# Editing a minibinder against ribosomal silencing factor RsfS

Target, RsfS: MDYLKKESERRQEEKAQINQIVKRIYAVLDDKQAEDIKVIDISEISVLADYFVIAHGRNVSHIDALVDHVEQKLAEDGVFAKHIEKSTDRGWVLMDYSSVIVHIFSEQDRKFYELERIWADGKRIEDVSAL

Starting binder: MIKEEFRELLKAGDKEKIEKFIEEFMKNYEKYKNKMLKIVDMLIEAANSGDYDTAFKLRLLLRSMLAGAARKEVLENQ

Predicted complex (target, then binder):
């Protein structure tokens, strides 16, 4: 009993930590008025990540602000990206938080590359607060 | 790590090594593999023509496709 209970609690703590990161990212993006925020749970289909978070900004200055606020807020919790990579025109930014991958686009690049179709089999999270 | 290995491989720009990686990693998912291989052609062409912004975005696309296509059933069948 105690051994199985401890193992279950460890797995739930890991998931809870990942979910808290997703919640924090969503809250920042929503507060800073990122457009069309999608959170996709891919943990049951992919071995490389658990969540993709996708949004777009109105212009390059807005995209930069979204990136800066997400990074700043997660750093306050001691959470740091492995990579933050920006295209030269700043229309696509990837923020790699290991189990959580954040993509912040211009609307044009979001429509052109259609990245969301890759994860059509994932579970879209409709209520991020319920995580 | 697979994600880091692929990221570095794409930055190095060696077409044959990139293709070999995709062929081995996606061997049981033929249609998706072939789509990635076509994008590799586009990546190399963009880099060779000096369109570095497009090359950068195509590298992000390929890394995201790998993450989404690295399904447990494909990897477990290797």
């Amino acid at each position: 009993m105690d051994y199985l209970k401890k193992e279950s609690e460890r797995r739930q703590e890991e998931k809870a930590q990942i979910n808290q990161i997703v919640k924090r990212i969503y809250a920042v993006l929503d507060d800073k008025q990122a457009e069309d925020i999608k959170v996709i749970d891919i943990s049951e289909i992919s071995v490389l990540a658990d969540y993709f978070v996708i949004a777009h900004g109105r212009n390059v200055s807005h995209i930069d602000a979204l990136v800066d606020h997400v990074e700043q807020k997660l750093a306050e919790d001691g959470v740091f990206a492995k990579h933050i990579e920006k295209s030269t025109d700043r229309g696509w930014v990837l923020m790699d938080y290991s189990s959580v991958i954040v993509h912040i686009f211009s609307e044009q690049d979001r429509k052109f590359y259609e990245l969301e179709r890759i994860w059509a089999d994932g579970k879209r999270i409709e209520d991020v607060s319920a995580l | 790590m697979i994600k880091e290995e692929f990221r570095e491989l794409l930055k190095a720009g060696d077409k044959e090594k990139i293709e070999k990686f995709i062929e081995e990693f996606m061997k049981n998912y033929e249609k998706y593999k072939n789509k990635m291989l076509k994008i590799v052609d586009m990546l190399i062409e963009a880099a060779n023509s000096g369109d570095y912004d497009t090359a950068f975005k195509l590298r992000l696309l390929l890394r995201s496709m790998l993450a989404g296509a690295a399904r447990k059933e494909v990897l477990e069948n290797q």

Nothing was measured in the laboratory: every structure and every effect on binding is a model's prediction.

## Ile2 to Gln

Ile2, in the binder's first helix, rested against target Leu48. Changing it to Gln left predicted binding flat, so the starting design remained the incumbent, the best design so far. Gln2 only grazed Leu48, while binder Lys3 lost its hydrogen bond to that residue and binder Leu75 left target Val47. A hydrophobic side chain seemed dispensable at position 2.

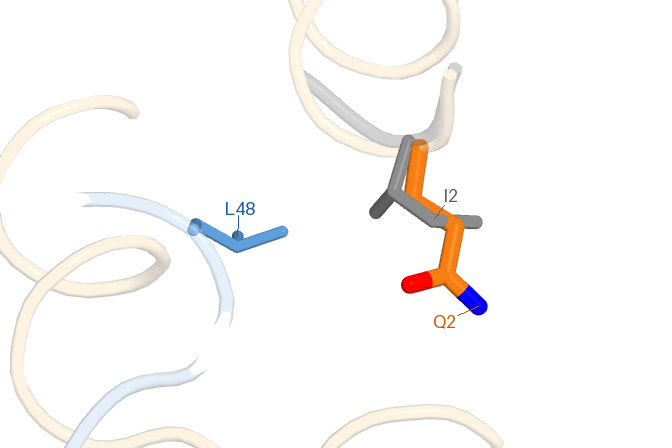
Ile2 to Gln beside target Leu48, with the old side chain gray, the new one orange and target residues blue. Dashes in these pictures mark polar contacts in a single prediction; the text follows the consensus of the predictions, so the two can differ.

## Leu66 to Gln

Binder Leu66, in helix 4, also packed against target Leu48. The Gln mutant was predicted to underperform the incumbent by a wide margin. It could not be placed reliably on the target, perhaps because a polar amide is a poor partner for leucine's hydrocarbon side chain.

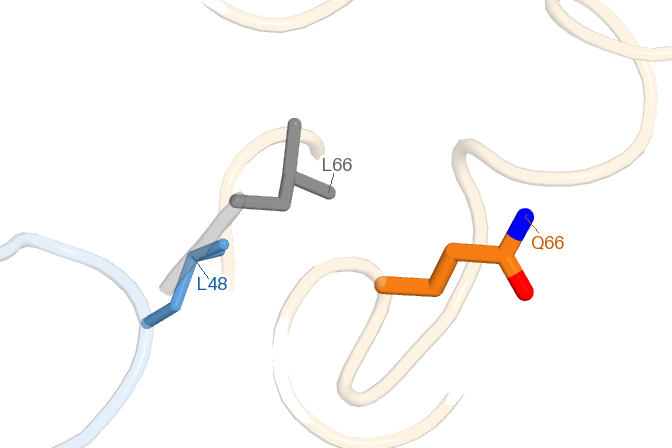
Leu66 to Gln, overlaid on the earlier pose beside target Leu48.

## Arg7 to Lys, Tyr32 to Phe and Leu60 to Ala

Binder Arg7, in helix 1, hydrogen-bonded to target His83 and formed a salt bridge with Glu85. Binder Tyr32 (helix 3) touched target Ile118, and binder Leu60 (helix 4) lay against target Trp92 and Leu94. By prediction, the triple mutant bound far worse. No dependable pose emerged. Each edit removed something (a guanidinium, a hydroxyl or hydrophobic bulk), but their effects could not be separated.

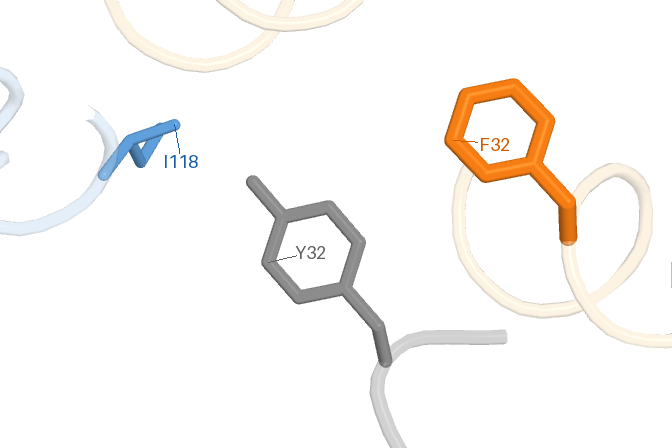
Tyr32 to Phe, overlaid on the earlier pose beside target Ile118.

## Ala67 to Ile

Binder Ala67, in helix 4, touched target Phe52 and made a backbone hydrogen bond to Ser46. The Ile mutant was a keeper: predicted to bind better, it became the incumbent. Ile67 preserved those contacts and also reached target Leu48 and Ile101. The larger, branched side chain probably filled hydrophobic space that alanine's methyl group had left open.

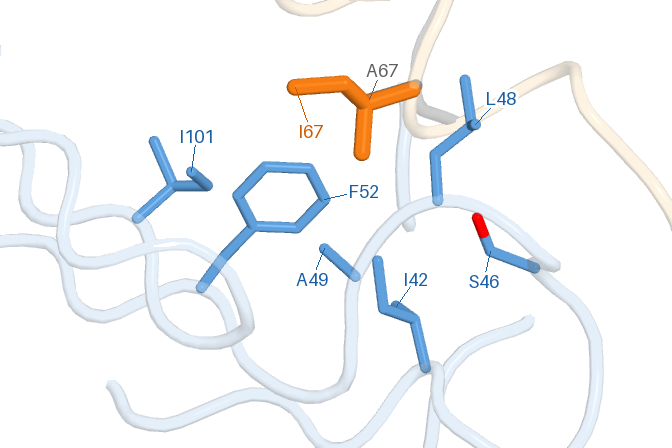
Ala67 to Ile among target Ser46, Leu48, Phe52 and Ile101.

## Arg7 to Tyr, Leu60 to Ile and Ala70 to Phe

Binder Arg7 paired with target Glu85, and binder Leu60 covered target Trp92 and Leu94. Ala70, in a binder loop, touched target Leu48 and shared a backbone hydrogen bond with Val47. Against the incumbent, this mutant ranked far lower for predicted binding.

Tyr7 replaced the salt bridge with a hydrogen bond, and Ile60 kept leucine's partners. Phe70 packed against target Leu4, Val47 and Leu48 but lost the backbone bond. The added packing may not have repaid the polar losses, though no single edit could be blamed.

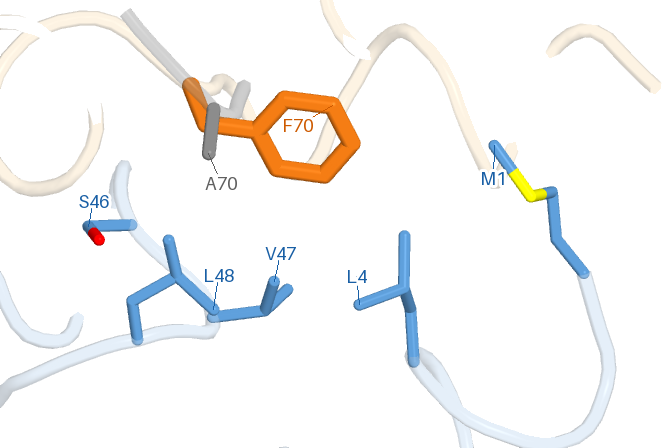
Ala70 to Phe near target Leu4, Val47 and Leu48.

## Tyr32 to Met, Ile67 to Trp and Lys72 to Tyr

Binder Tyr32 touched target Ile118, and binder Ile67 sat among target Leu48, Phe52 and Ile101. Lys72, in binder helix 5, hydrogen-bonded to the target backbone at Ser43 and Ile45. Together, the edits sent predicted binding sharply down. The mutant had no trustworthy pose. Tryptophan may have overfilled the space that suited isoleucine, but it was not tested alone.

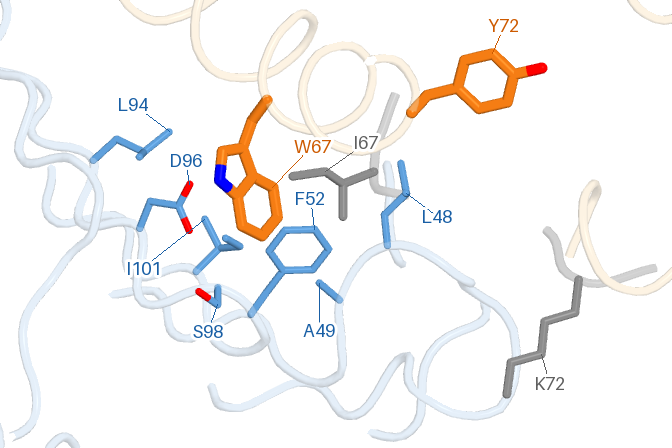
Ile67 to Trp and Lys72 to Tyr, overlaid on the earlier pose with target Leu48, Phe52 and Ile101.

## Lys3 to Glu

Binder Lys3, in helix 1, formed a salt bridge with target Asp96 and hydrogen-bonded to the backbone of Leu48 and Ser98. The Glu mutant's modelled binding fell short of the incumbent's. Glu3 lost these contacts and merely brushed target Lys82. The likely reason was that a carboxylate repels aspartate and cannot donate hydrogen bonds to backbone carbonyls.

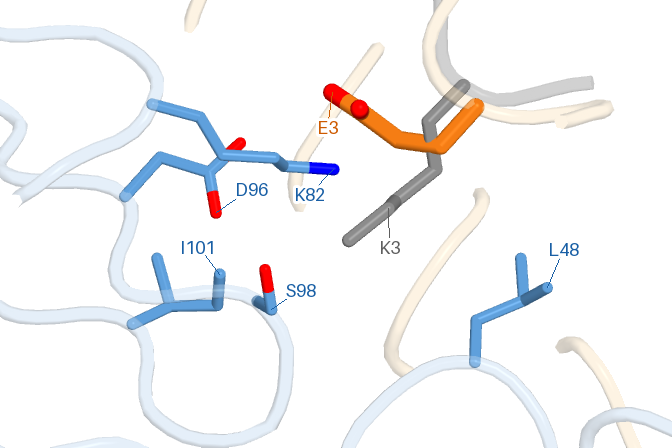
Lys3 to Glu near target Leu48, Lys82, Asp96 and Ser98.

## Tyr32 to Val, Leu61 to Gln and Gly68 to Glu

Binder Tyr32 met target Ile118. In binder helix 4, Leu61 leaned on target Trp92, and Gly68 lay just within reach of target Phe52 and Trp119. The mutant was expected to bind far worse. Its placement was uncertain, but polar and charged groups beside these aromatic rings could plausibly have been costly to bury.

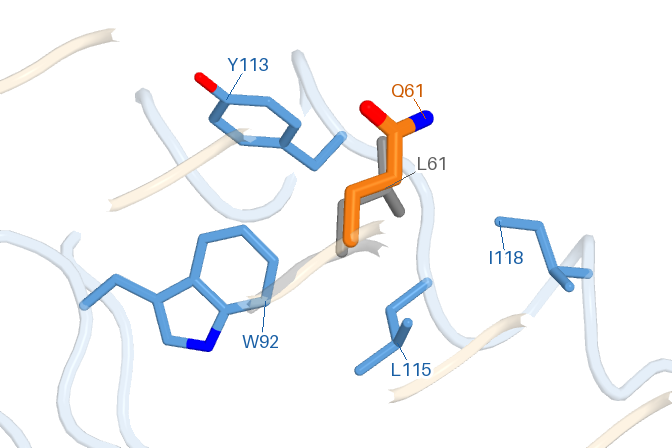
Leu61 to Gln near target Trp92, Tyr113, Leu115 and Ile118.

## Arg7 to Gln, Leu60 to Tyr and Leu66 to Met

Binder Arg7 bridged to target Glu85, while binder Leu60 and Leu66 packed against the target's Trp92–Leu94 patch and Leu48, respectively. The mutant was dropped, with predicted binding far weaker. Without a reliable pose, the lost charge and crowding by tyrosine remained only candidate explanations.

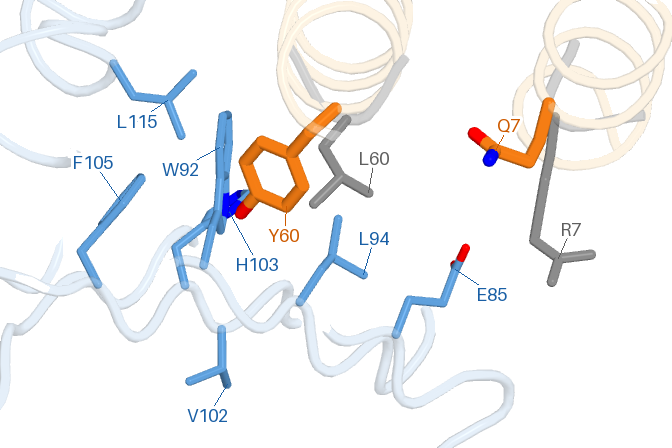
Leu60 to Tyr and Arg7 to Gln, overlaid on the earlier pose with target Glu85, Trp92 and Leu94.

## Glu4 to Phe

Binder Glu4, in helix 1, packed against and hydrogen-bonded to target His83, close to the like charge of Asp96. The Phe mutant ranked far below the incumbent for predicted binding. No convincing pose was found. The polar contact may have been worth more than relief from charge repulsion, or the ring may not have fitted.

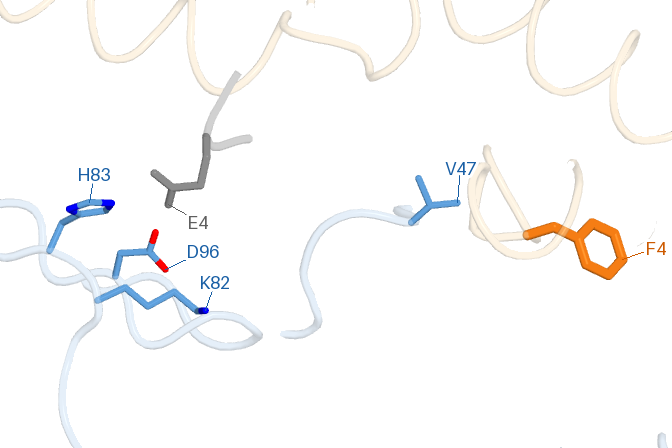
Glu4 to Phe, overlaid on the earlier pose near target Lys82, His83 and Asp96.

## Lys57 to Phe

Binder Lys57, in helix 4, lay along target Ser87, Trp92 and Tyr113 and formed salt bridges with Asp89 and Asp109. With Phe there, computed binding went steeply down. The mutant could not be positioned with confidence. Lysine probably suited this site by offering both a hydrocarbon stem for the rings and a charged tip for the acids, whereas phenylalanine offered only packing.

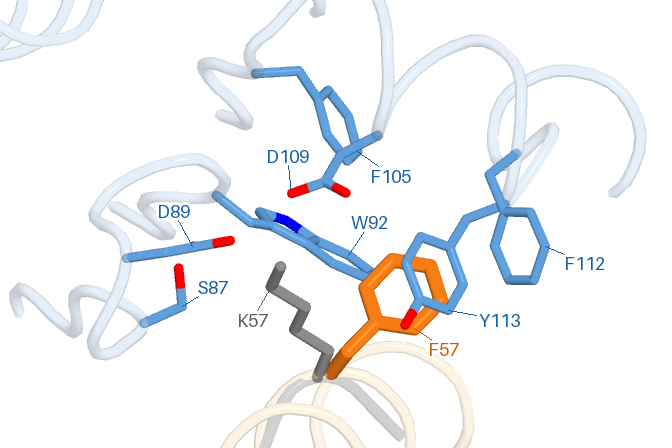
Lys57 to Phe, overlaid on the earlier pose among target Asp89, Trp92, Asp109 and Tyr113.

## Arg7 to Tyr

Binder Arg7, which touched target His83 and paired with Glu85, was now changed alone. The Tyr mutant was predicted to underperform the incumbent. Tyr7 packed against both residues but made no salt bridge, suggesting that the charge mattered. The decline was smaller than when Ile60 and Phe70 accompanied this edit, so one or both had probably added to that loss.

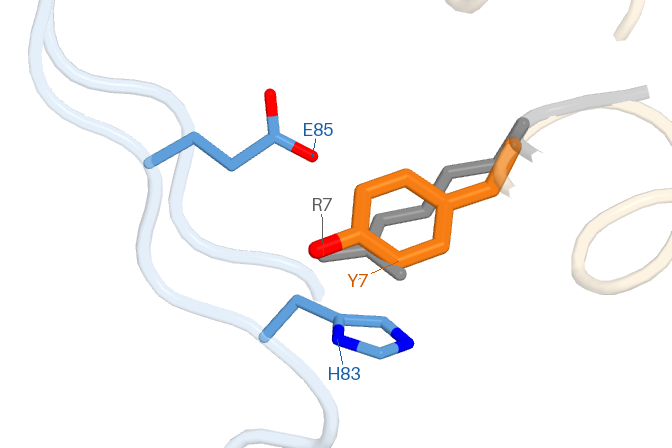
Arg7 to Tyr beside target His83 and Glu85.

## Leu75 to Glu

Binder Leu75, in helix 5, rested on target Val47. According to the model, the Glu mutant bound far worse. Glu75 found no lasting partner, and binder Ser64 lost its packing against target Trp119. A charged side chain seemed unable to replace the hydrophobic contact at this end of the binder.

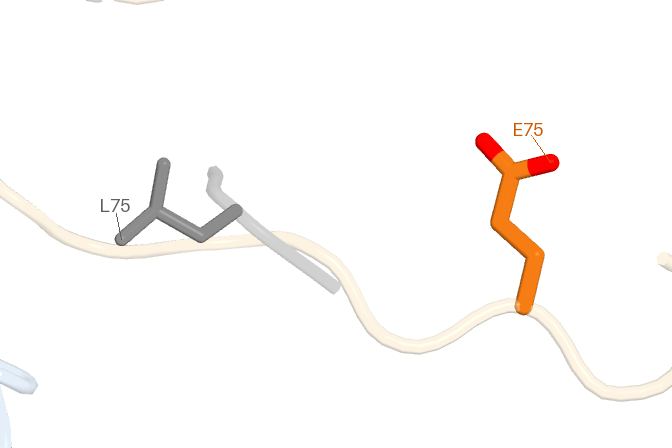
Leu75 to Glu, with the old binder overlaid on the new pose and no target residue near enough to draw.

## Tyr29 to Asn, Leu66 to Phe and Lys72 to Arg

Tyr29, in a binder loop, had no stable target contact. Binder Leu66 touched target Leu48, and binder Lys72 bonded to the target backbone at Ser43 and Ile45 while touching Ser46 and Val47. The mutant was kept as the new incumbent, with better predicted binding.

Asn29 likewise made no stable contact, Phe66 still met Leu48, and Arg72 retained only the packing against Val47. Binder Leu61 gained contact with target Leu115, while binder Arg71 lost its salt bridge to target Asp121. Phenylalanine may have covered Leu48 better, but the contacts did not clearly explain the gain, and no edit was isolated.

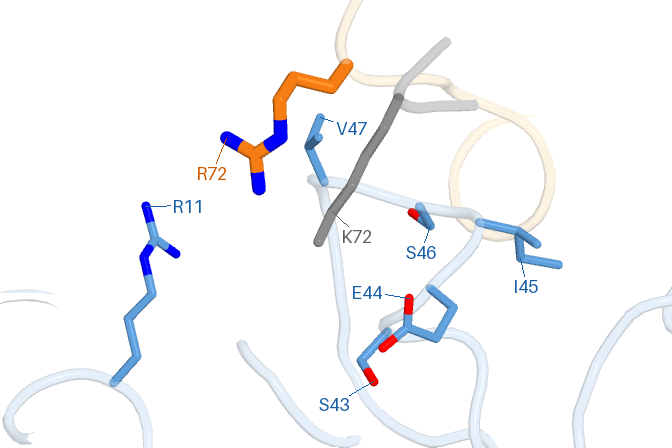
Lys72 to Arg near target Ser43, Ile45, Ser46 and Val47.

## Val74 to Ser

Binder Val74, in helix 5, made no persistent contact with the target. The Ser mutant ranked higher than the incumbent for predicted binding and replaced it. Ser74 had no steady partner either, and binder Ala70 lost its contacts with target Val47 and Leu48. The contacts did not account for the improvement.

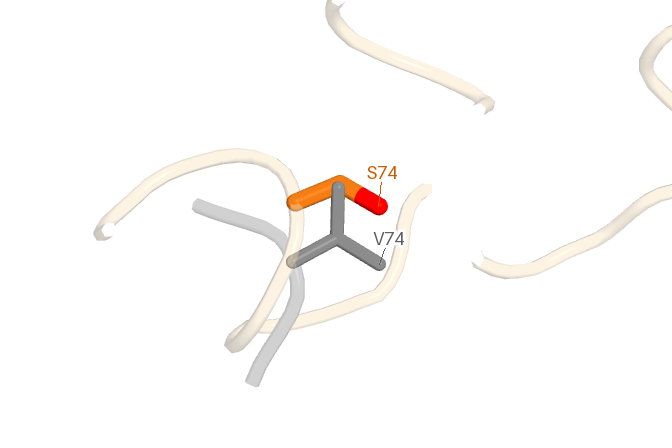
Val74 to Ser, with no target residue near enough to draw.

## Lys3 to Glu, Arg7 to Tyr and Asp53 to Ser

Binder Lys3 bonded to the target backbone at Leu48 and Ser98, as binder Asp53 (helix 4) did at Thr88 and Asp89. Binder Arg7 engaged target His83 and Glu85. These edits brought predicted binding far down. Glu3 formed a salt bridge with target Lys82, but Tyr7 and Ser53 only skimmed Glu85 and Thr88. The first two edits had each been unfavorable alone, so the share due to Ser53 was unclear.

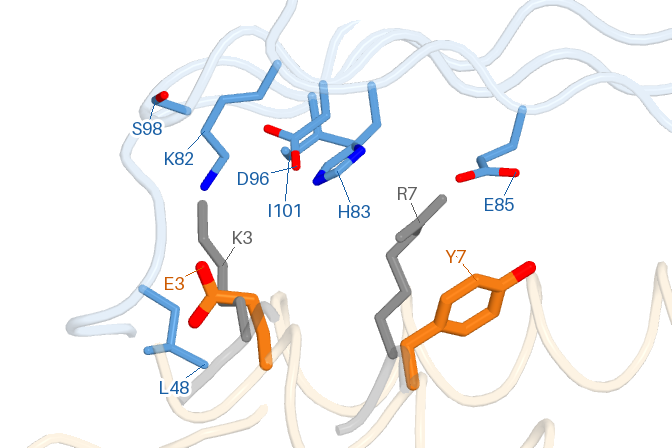
Lys3 to Glu and Arg7 to Tyr near target Lys82, His83, Glu85 and Asp96.

## Tyr32 to Phe, Ser64 to Met and Leu75 to Phe

Binder Tyr32 now hydrogen-bonded to the backbone of target Ile118, and binder Leu75 touched target Leu48. Ser64, in binder helix 4, hydrogen-bonded to target His103 beside Leu115 and Trp119. The mutant's computed binding trailed far behind the incumbent's.

The pose shifted: Phe32 lost steady contact, Met64 met target Phe52, and Phe75 met target Val47. Binder Glu4 and Arg7 lost their hydrogen bonds to target His83. Methionine's bulk may have displaced the binder, although the other edits could have contributed.

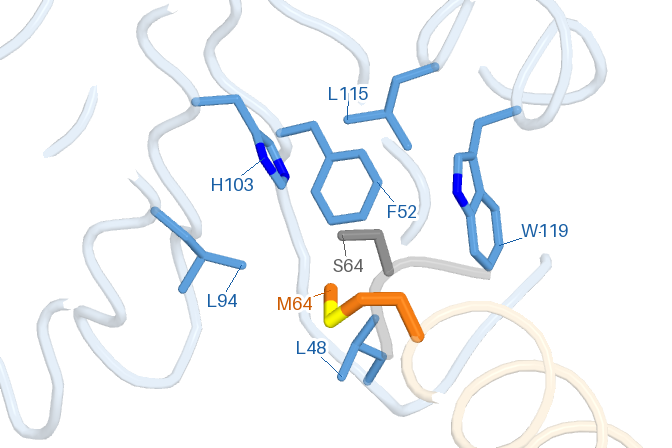
Ser64 to Met among target Phe52, His103, Leu115 and Trp119.

## Glu4 to Arg, Leu60 to Gln and Ser64 to Phe

Binder Glu4 engaged target Lys82 and His83, binder Leu60 covered target Trp92 and Leu94, and binder Ser64 bonded to target His103. The mutant was discarded, being predicted to bind far worse. It yielded no credible pose. The reversed charge, the amide on a hydrophobic patch or the large ring in serine's place could each have been responsible.

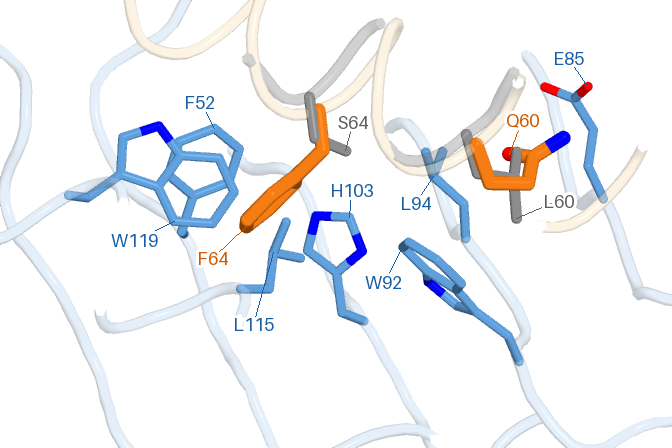
Ser64 to Phe and Leu60 to Gln, overlaid on the earlier pose with target Trp92, Leu94 and His103.

## Arg63 to Lys

Binder Arg63, in helix 4, formed a salt bridge with target Glu85. Compared with the incumbent, the Lys mutant ranked lower for predicted binding. Lys63 reached both Glu85 and Asp96 on the target, but binder Glu4 lost its salt bridge to target Lys82. Binder Arg7 and Ser64 also lost hydrogen bonds to target His83 and His103, respectively. These losses may have outweighed the local gain.

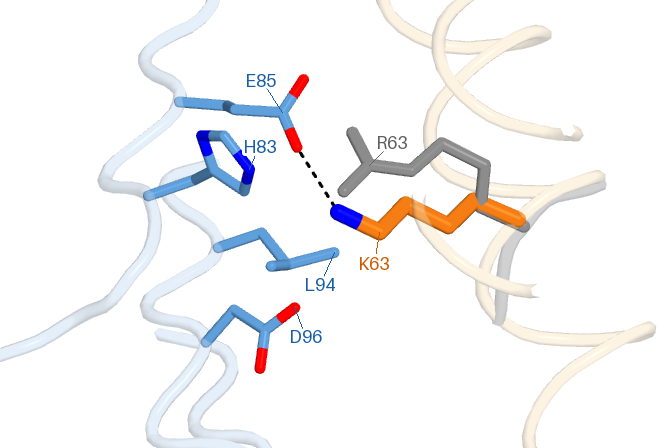
Arg63 to Lys near target His83, Glu85, Leu94 and Asp96.

## The final design and what RsfS wants from a binder

The best design combined Ala67 to Ile, Tyr29 to Asn, Leu66 to Phe, Lys72 to Arg and Val74 to Ser. Its interface was modelled with confidence, and its predicted binding was far better than the starting design's.

Final binder: MIKEEFRELLKAGDKEKIEKFIEEFMKNNEKYKNKMLKIVDMLIEAANSGDYDTAFKLRLLLRSMFIGAARRESLENQ

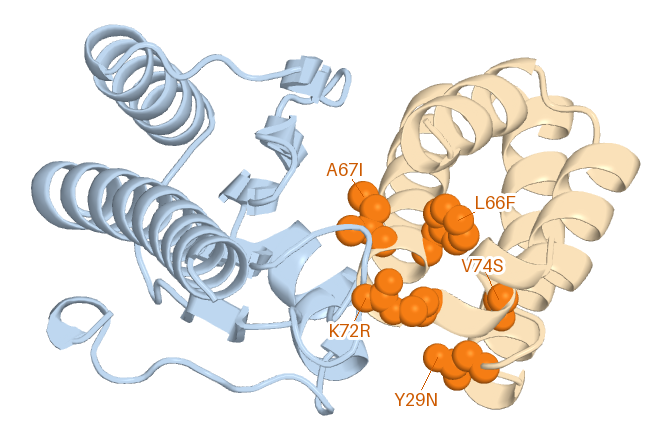
The final complex, with the target pale blue, the binder pale orange and side chains that differ from the start as orange spheres.

The predictions favored a hydrophobic face on binder helix 4: leucines at 60 and 61 against target Trp92, Phe or Leu at 66 against target Leu48, and Ile at 67 among target Leu48, Phe52 and Ile101. Binder Tyr32 and Leu75 extended this surface, as did Phe56 and Met65, which were never edited.

Around that face, they favored matched polar groups. Binder Lys3 bonded to the target backbone and Glu4 to target Lys82 and His83. Binder Arg7 and Arg63 paired with target Glu85, and binder Lys57 with target Asp89 and Asp109. Binder Asp53 and the small Ser64 also supplied hydrogen bonds, though neither was edited alone.

The predictions disfavored replacing the charges at binder positions 4, 7 or 57 with aromatic rings, reversing the charge at 3, or putting Lys at 63, Gln at 66 or Glu at 75. Bulky residues at 64, Trp at 67 and replacements for Leu60 also fared poorly, but were tried only alongside other edits.